The binder covers a patch of β-strands on its target, edged by loops and a short stretch of helix. The patch offers nonpolar side chains and exposed backbone, with charged groups around them. The target is a flavin reductase like domain-containing protein from Candidatus Marsarchaeota group 2, and the binder is a three-helix minibinder of 71 residues.

Target sequence: MGSSGTFRVIGQDVYRSIMRRFASSVVVVTTAGDGWIHGSTAQAFLSVSLNPPLILVSLSLSGRTYSRIRESGVFAVNILSERQKWIAERFSDPSLNSDERFRGVSFTKGTTGSPVLEGVCGYVEAALHDVYEVVDHALVLGKVVGGGEGSPDVNPLIYYNRGYRSLRDGA

Starting binder: SLEKAERLVRFAIRNLNRIQARGIDPVTENRVRIFLEVAREILAESSGERVERLLAMADEVEALLEEARRQ

A model of the two together, with the target as the first chain:
Amino acid sequence: MGSSGTFRVIGQDVYRSIMRRFASSVVVVTTAGDGWIHGSTAQAFLSVSLNPPLILVSLSLSGRTYSRIRESGVFAVNILSERQKWIAERFSDPSLNSDERFRGVSFTKGTTGSPVLEGVCGYVEAALHDVYEVVDHALVLGKVVGGGEGSPDVNPLIYYNRGYRSLRDGA
Amino acid sequence: SLEKAERLVRFAIRNLNRIQARGIDPVTENRVRIFLEVAREILAESSGERVERLLAMADEVEALLEEARRQ
């Protein structure tokens, strides 16, 4: 009865080492409400569906970005360019409040009011569609209601193996 | 589920309340329209008394938004 063999949960160090081999675009998730804006760097972003156009971001349950999206019901996902490593670093710094994060960062208000950062590869704006709280994160589904592309010669910021990287065209 | 649509209608109401208290602005108006549009899309896939109530609430919010625009 019970397991016929040994069972082990993967160690955290092994799990982390494997996940370092997963390259991802770097995004800044932004949101806005009555008299405030907020944002944070994220990598756990994916397209869920084309029709309807749904996206998903994974955010810490204890994080300000998640609580602010629950409050406003709207958000944007800004796909950072290779020139925007400094923005990725700024919006991932837990010691900085919203004013400090946005200082010197050019943005416009999107249709939802969510900040749309200047110079990004592209962005989407979404209305909060659903939330699934799993362990210490929220899987936040958004219905895409707007968006735009950046210049076609702008390459994305990549995170891989503990570092920020650039793509090479034609490699 | 209908909980998703109800949440969206409540977001629309919250933004309408801000308009009624502080006056209309393009961003807040856009939010009301966005929330109602997405809620109606979800509601279109269902039927029943709760759906009819939520559609009626959405219609009332839209009527009040139009009234605020005329003032």

The first binder helix runs past target residues E71 to G73 and L128 to D130, and reaches D34. The second lies over target V74, K143 and V145. All structures and outcomes here are model predictions, and none has been tested by experiment. Each candidate adds a mutation to the current lead, which is initially the starting binder.

## Candidate 1: K4R

Binder K4, in the first helix, rests against target H129 and D130 and forms a salt bridge with D130. Relative to the current lead, K4R makes the predicted interaction neither stronger nor weaker. Arginine keeps the same contacts, so either long, positive side chain seems to serve. The lead retains K4.

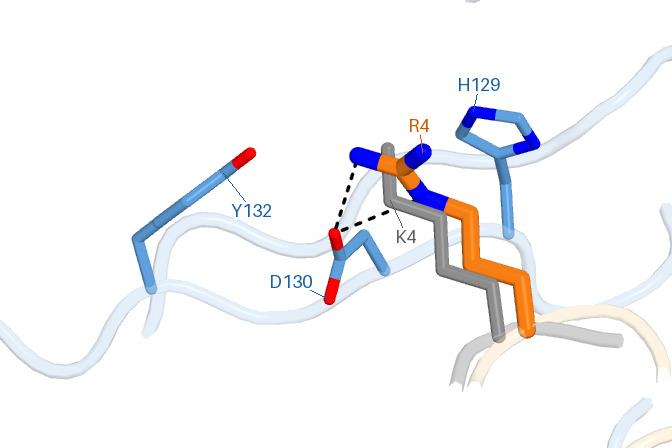
K4R beside target H129, D130 and Y132, with the old side chain in gray, the new one in orange and target residues in blue. The close-ups each come from a single predicted structure, whose polar contacts are dashed; the text goes by what most predictions agree on, which may be fewer bonds.

## Candidate 2: N17R

Binder N17, in the first helix, has no lasting contact with the target. Incorporating N17R is predicted to boost affinity. Arginine makes no lasting contact either, although binder I42 now meets target H129. The benefit may be indirect, since arginine favors a helix more than asparagine does. N17R joins the lead.

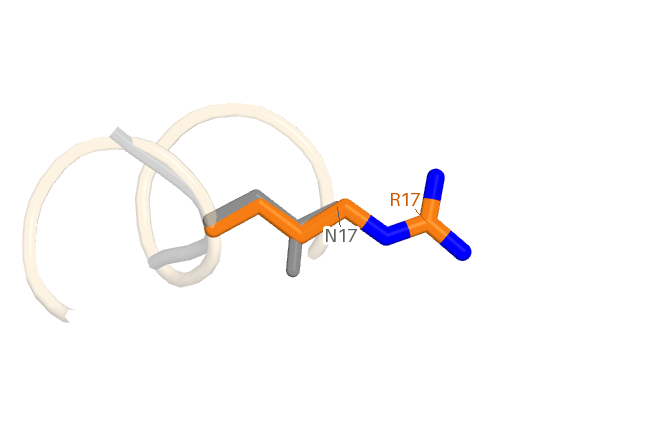
Close-up of N17R, with no target residue in range.

## Candidate 3: R7A

Binder R7, in the first helix, hydrogen-bonds to the backbone of target H129 and pairs with D130, despite lying near the positive R70. The modelled effect of R7A on binding is severely detrimental. Alanine loses these interactions, while binder F11 leaves target L128 and binder F35 leaves target A127. The arginine probably helps seat both aromatic rings, and it stays.

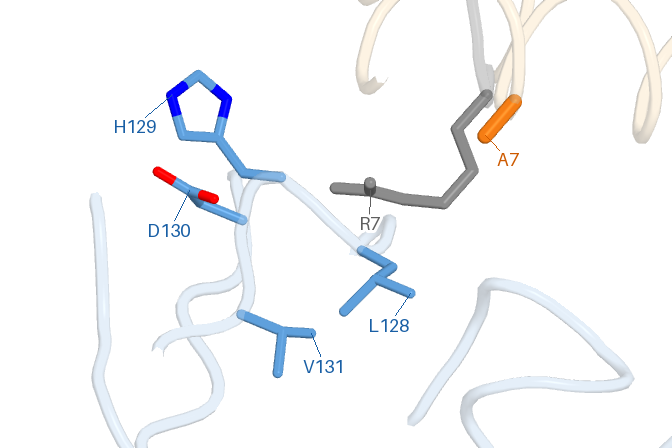
R7A with target L128, H129, D130 and V131.

## Candidate 4: V27L

Binder V27, in the second helix, only grazes the target segment from T111 to G113. With V27L, predicted binding is badly compromised. Leucine lies against target K109 and G113, and binder I34 gains contact with target T112. These added contacts do not explain the loss, though the longer side chain may fit the loop awkwardly. V27 is kept.

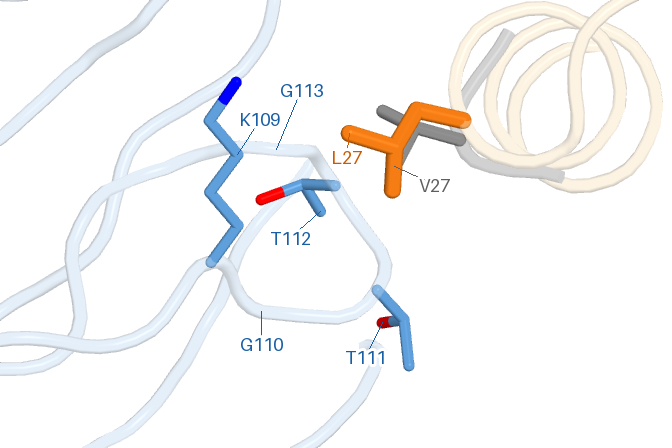
V27L beside target K109 through G113.

## Candidate 5: V9I

Binder V9 belongs to the first helix and does not engage the target. Compared with the current lead, V9I leaves the computed interaction about as strong. Isoleucine also stays clear of the target, and the binder apparently accommodates its extra carbon. The mutation is not carried forward.

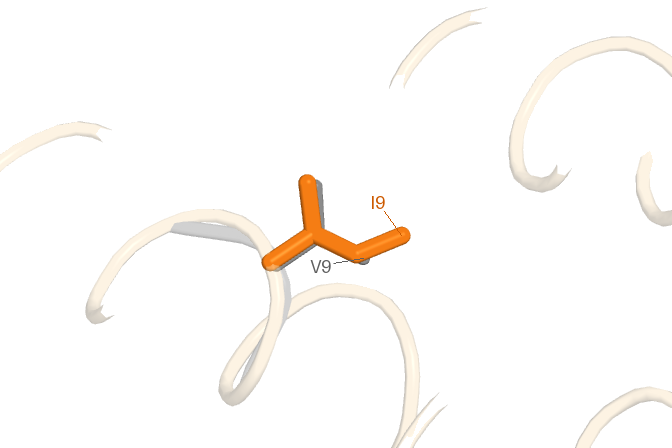
Close-up of V9I, with no target residue nearby.

## Candidate 6: S46Q

Binder S46 sits in the loop after the second helix, without a persistent target contact. Introducing S46Q is expected to reduce affinity. Glutamine forms no such contact either, so the interface offers no explanation. Serine may suit the turn between helices better, and the lead keeps it.

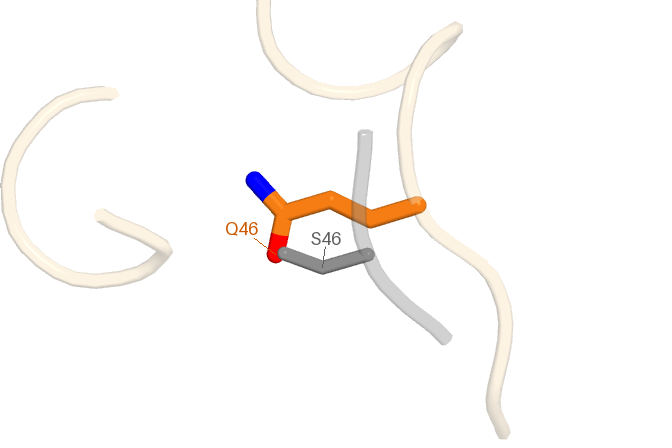
Close-up of S46Q, with no target residue in view.

## Candidate 7: F35Q

Binder F35, in the second helix, lays its ring over target G73, V74 and A127. The predicted effect of F35Q is strongly unfavorable. Glutamine finds no stable partner, and the binder adopts a different pose. These small, nonpolar target residues probably need a broad hydrophobic cover, which an amide cannot supply. F35 remains.

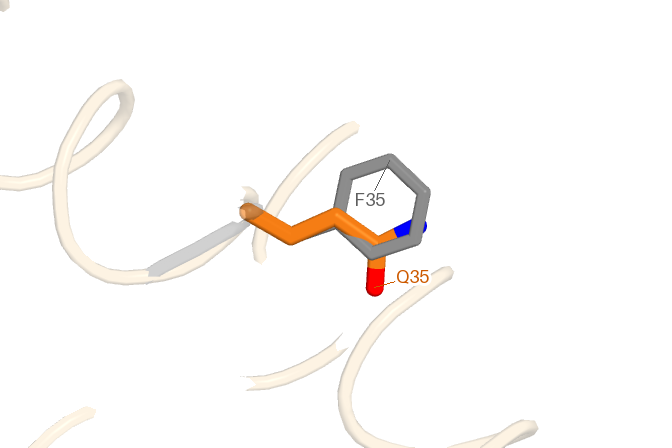
F35Q with the earlier binder overlaid on the variant's pose and no target residue in range.

## Candidate 8: L8T

Binder L8, in the first helix, just brushes target L128. If L8T is made, binding is expected to suffer greatly. Threonine still brushes L128, but binder F35 loses target A127. Leucine may support the neighboring interface residues in a way that the shorter, more polar threonine cannot. L8 is retained.

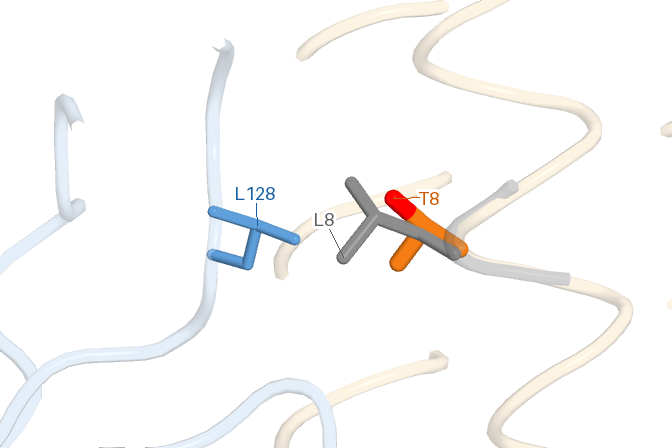
L8T next to target L128.

## Candidate 9: T28S

Binder T28, early in the second helix, makes no sustained contact with the target. Relative to the current lead, T28S strengthens the predicted interaction. Serine makes none either, but its neighbor V27 now settles against target G113. Removing a methyl group may let this end of the helix sit closer. The lead becomes N17R/T28S.

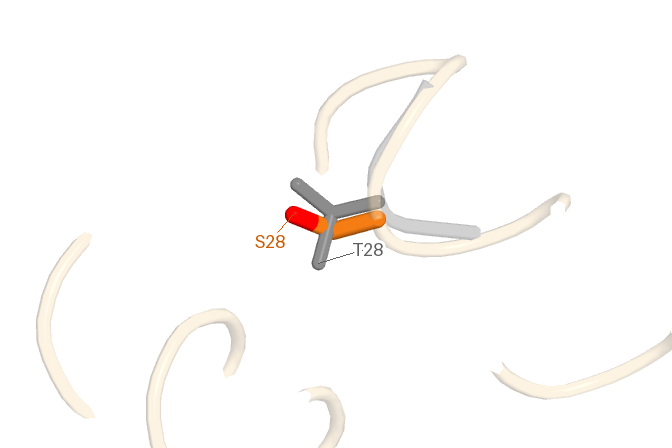
Close-up of T28S, with no target residue nearby.

## Candidate 10: R69A

Binder R69 lies near the end of the third helix, off the interface. Incorporating R69A is not expected to alter affinity appreciably. Alanine is likewise out of contact, which suggests that this charge contributes little. The lead is unchanged.

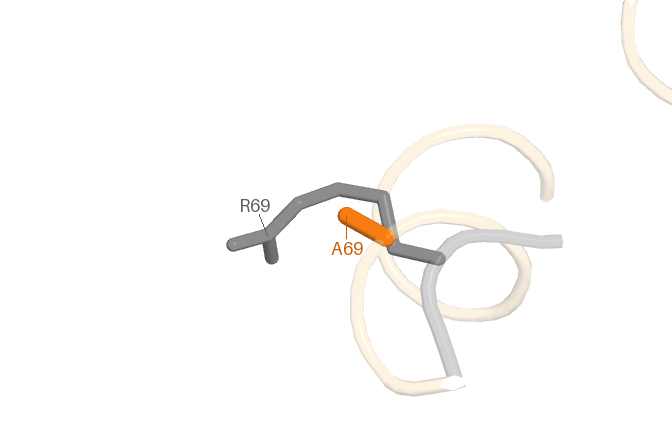
Close-up of R69A, with no target residue in view.

## Candidate 11: F11I

Binder F11, in the first helix, spreads across target R70, S72, G73 and L128. The computed effect of F11I is highly detrimental. The variant cannot be placed reliably on the target, so its contacts are uncertain. A compact, β-branched side chain probably cannot span the surface that the flat ring covers. F11 stays.

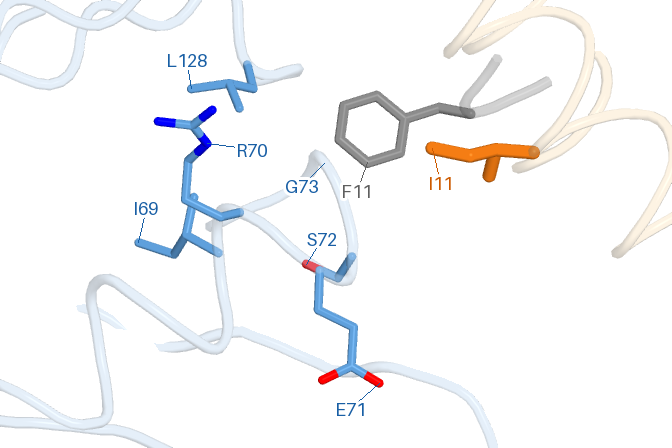
F11I with target I69 through G73 and L128.

## Candidate 12: L64E

Binder L64, in the third helix, is not in regular contact with the target. With L64E in place, predicted binding is improved. Glutamate does not engage the target either, so contacts cannot account for the gain. A charged residue may simply suit this part of the binder better. The lead becomes N17R/T28S/L64E.

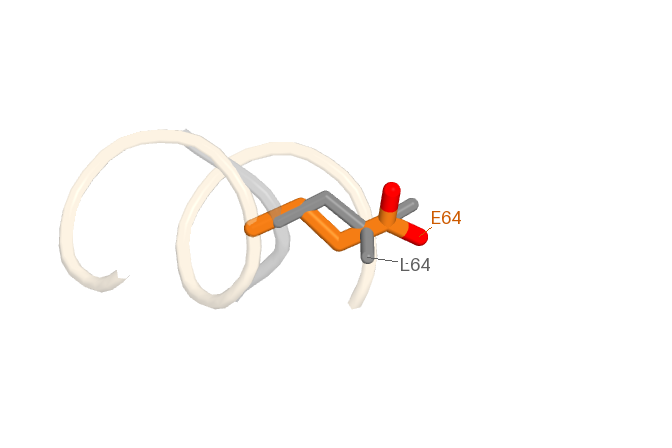
Close-up of L64E, with no target residue in range.

## Candidate 13: R18E

Binder R18, in the first helix, leans on target D34 and forms a salt bridge with it. Against the current lead, R18E weakens the modelled interaction. Glutamate still touches D34, but now brings negative charges together. Repulsion in place of attraction is the likely cause, and R18 is kept.

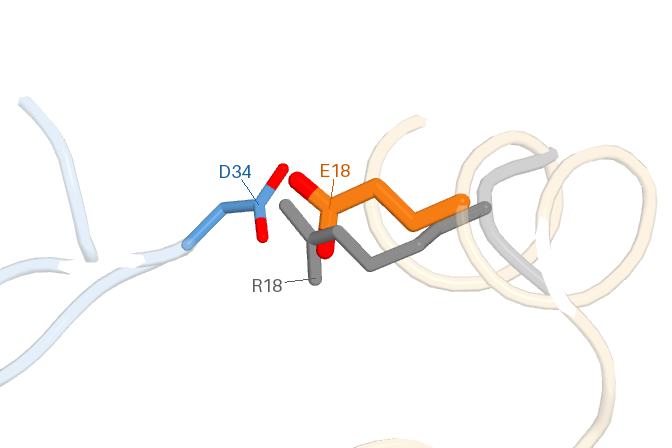
R18E beside target D34.

## Candidate 14: K4L

Binder K4 still lies along target H129 and D130, pairing with the aspartate. Incorporating K4L is predicted to reduce affinity sharply. Leucine touches both residues but cannot form the salt bridge. Binder R7 also loses its bridge to D130, and binder I42 leaves H129. Since arginine is tolerated at position 4, positive charge appears to be what matters. K4 remains.

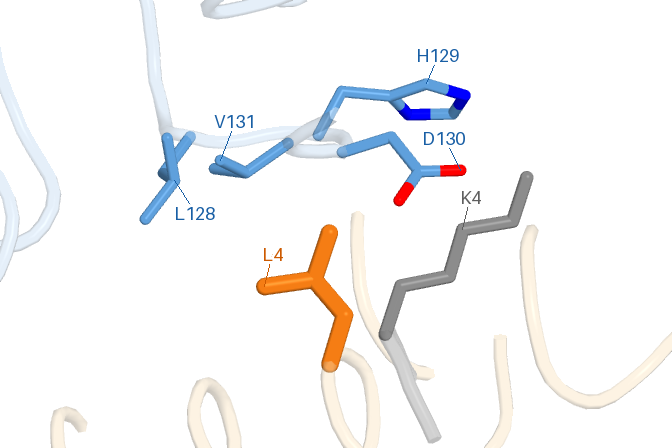
K4L with target L128, H129, D130 and V131.

## Candidate 15: F11L

In the current lead, binder F11 covers target S72, G73 and L128. The expected effect of F11L on binding is unfavorable. Leucine only skims E71, S72 and G73, and no longer rests on L128. It costs less than isoleucine does, but both results suggest that hydrophobicity needs the breadth of a ring here. F11 is retained.

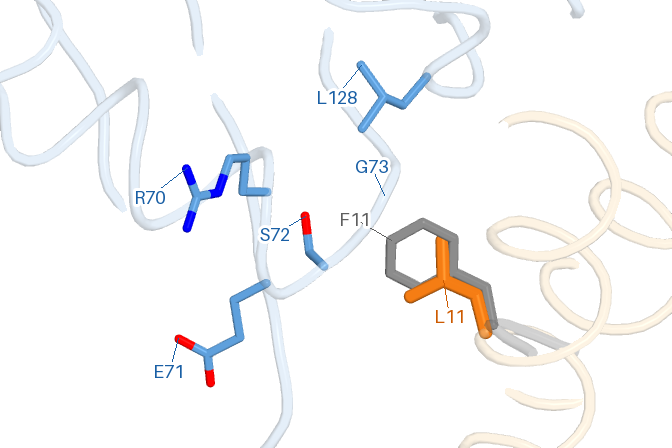
F11L beside target R70 through G73 and L128.

## Candidate 16: F35D

Binder F35 continues to cover target G73, V74 and A127. If F35D is made, modelled binding is severely compromised. No dependable bound arrangement emerges. As with glutamine, the hydrophobic cover is gone, and burying a charge on this nonpolar patch would probably add a further cost. The lead keeps F35.

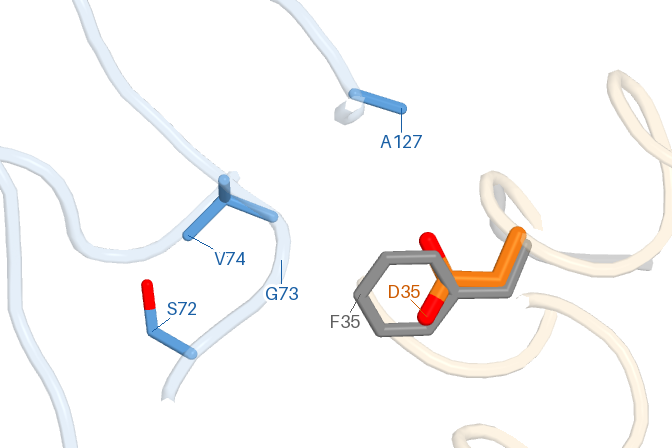
F35D overlaid on the earlier design's pose, with target S72, G73, V74 and A127.

## Candidate 17: R31Q

Binder R31, in the second helix, hydrogen-bonds to the backbones of target A32 and T112 and lies against T112. Relative to the current lead, R31Q makes the predicted interaction much weaker. Glutamine keeps only the hydrogen bond to T112. Binder R14 gains a bond to the backbone of target S72, but binder V27 and N30 lose their hold on target G113 and T111, respectively. Glutamine seems too short to bridge A32 and T112, and R31 stays.

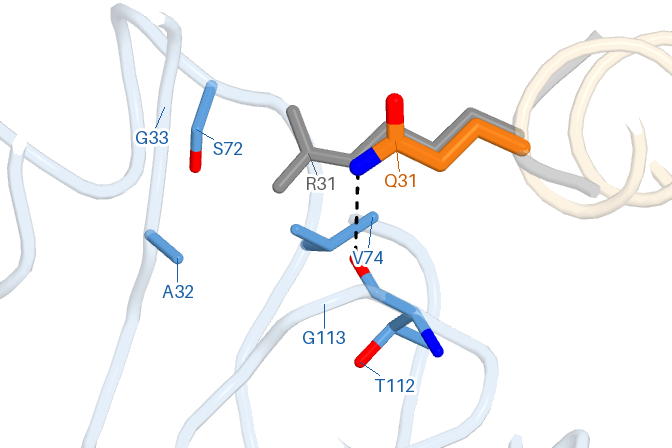
R31Q among target A32, G33, S72, V74, T112 and G113.

## Candidate 18: R31L

Binder R31 again starts out linking the backbones of target A32 and T112. Introducing R31L is expected to lower affinity. Leucine rests against T112 but forms neither hydrogen bond. Its loss is milder than that of glutamine, perhaps because the nonpolar contact survives. Arginine provides both packing and hydrogen bonds, and it is kept.

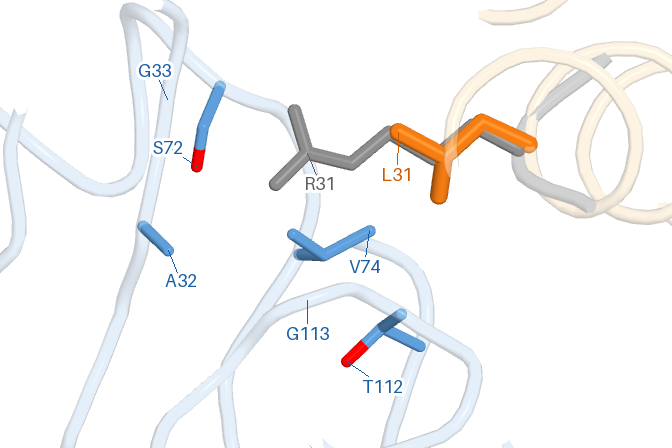
R31L with target A32, G33, S72, V74, T112 and G113.

## What the target wants

The best design is N17R/T28S/L64E. It is predicted to bind far better than the starting binder, with a confidently modelled interface.

Final binder: SLEKAERLVRFAIRNLRRIQARGIDPVSENRVRIFLEVAREILAESSGERVERLLAMADEVEAELEEARRQ

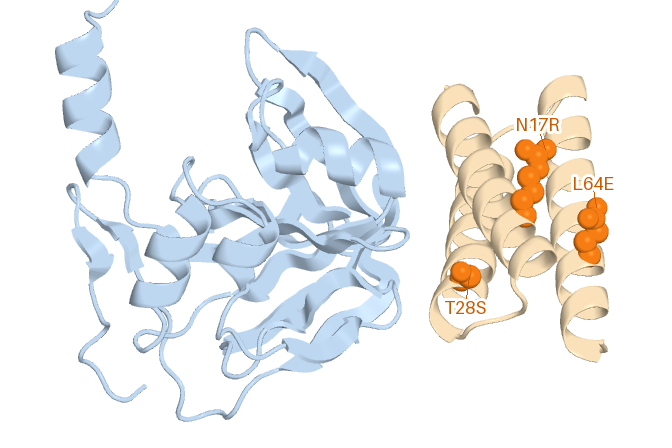
The final complex, with the target in pale blue, the binder in pale orange and the N17R, T28S and L64E side chains as orange spheres.

The predictions favor an aromatic center. Binder F11 covers target S72, G73 and L128, while binder F35 covers target G73, V74 and A127. Smaller aliphatic residues fall short at position 11, as do polar or acidic ones at position 35.

Around that center, they favor long, positive side chains: lysine or arginine at position 4 and arginine at 7 for target D130, and arginine at 18 for target D34. Arginine is also preferred at 31, where it reaches the backbones of target A32 and T112. Binder R14, R22, N30, I34, V38, E41 and I42 complete the modelled interface, but no candidate varies them.

The predicted gains all come from positions without steady contact of their own, so such positions deserve attention. The models also prefer to keep the supporting residues L8, V27 and S46. Above all, they argue against removing either aromatic ring, stripping positive charge from beside target D130, shortening R31, or placing an acid opposite target D34.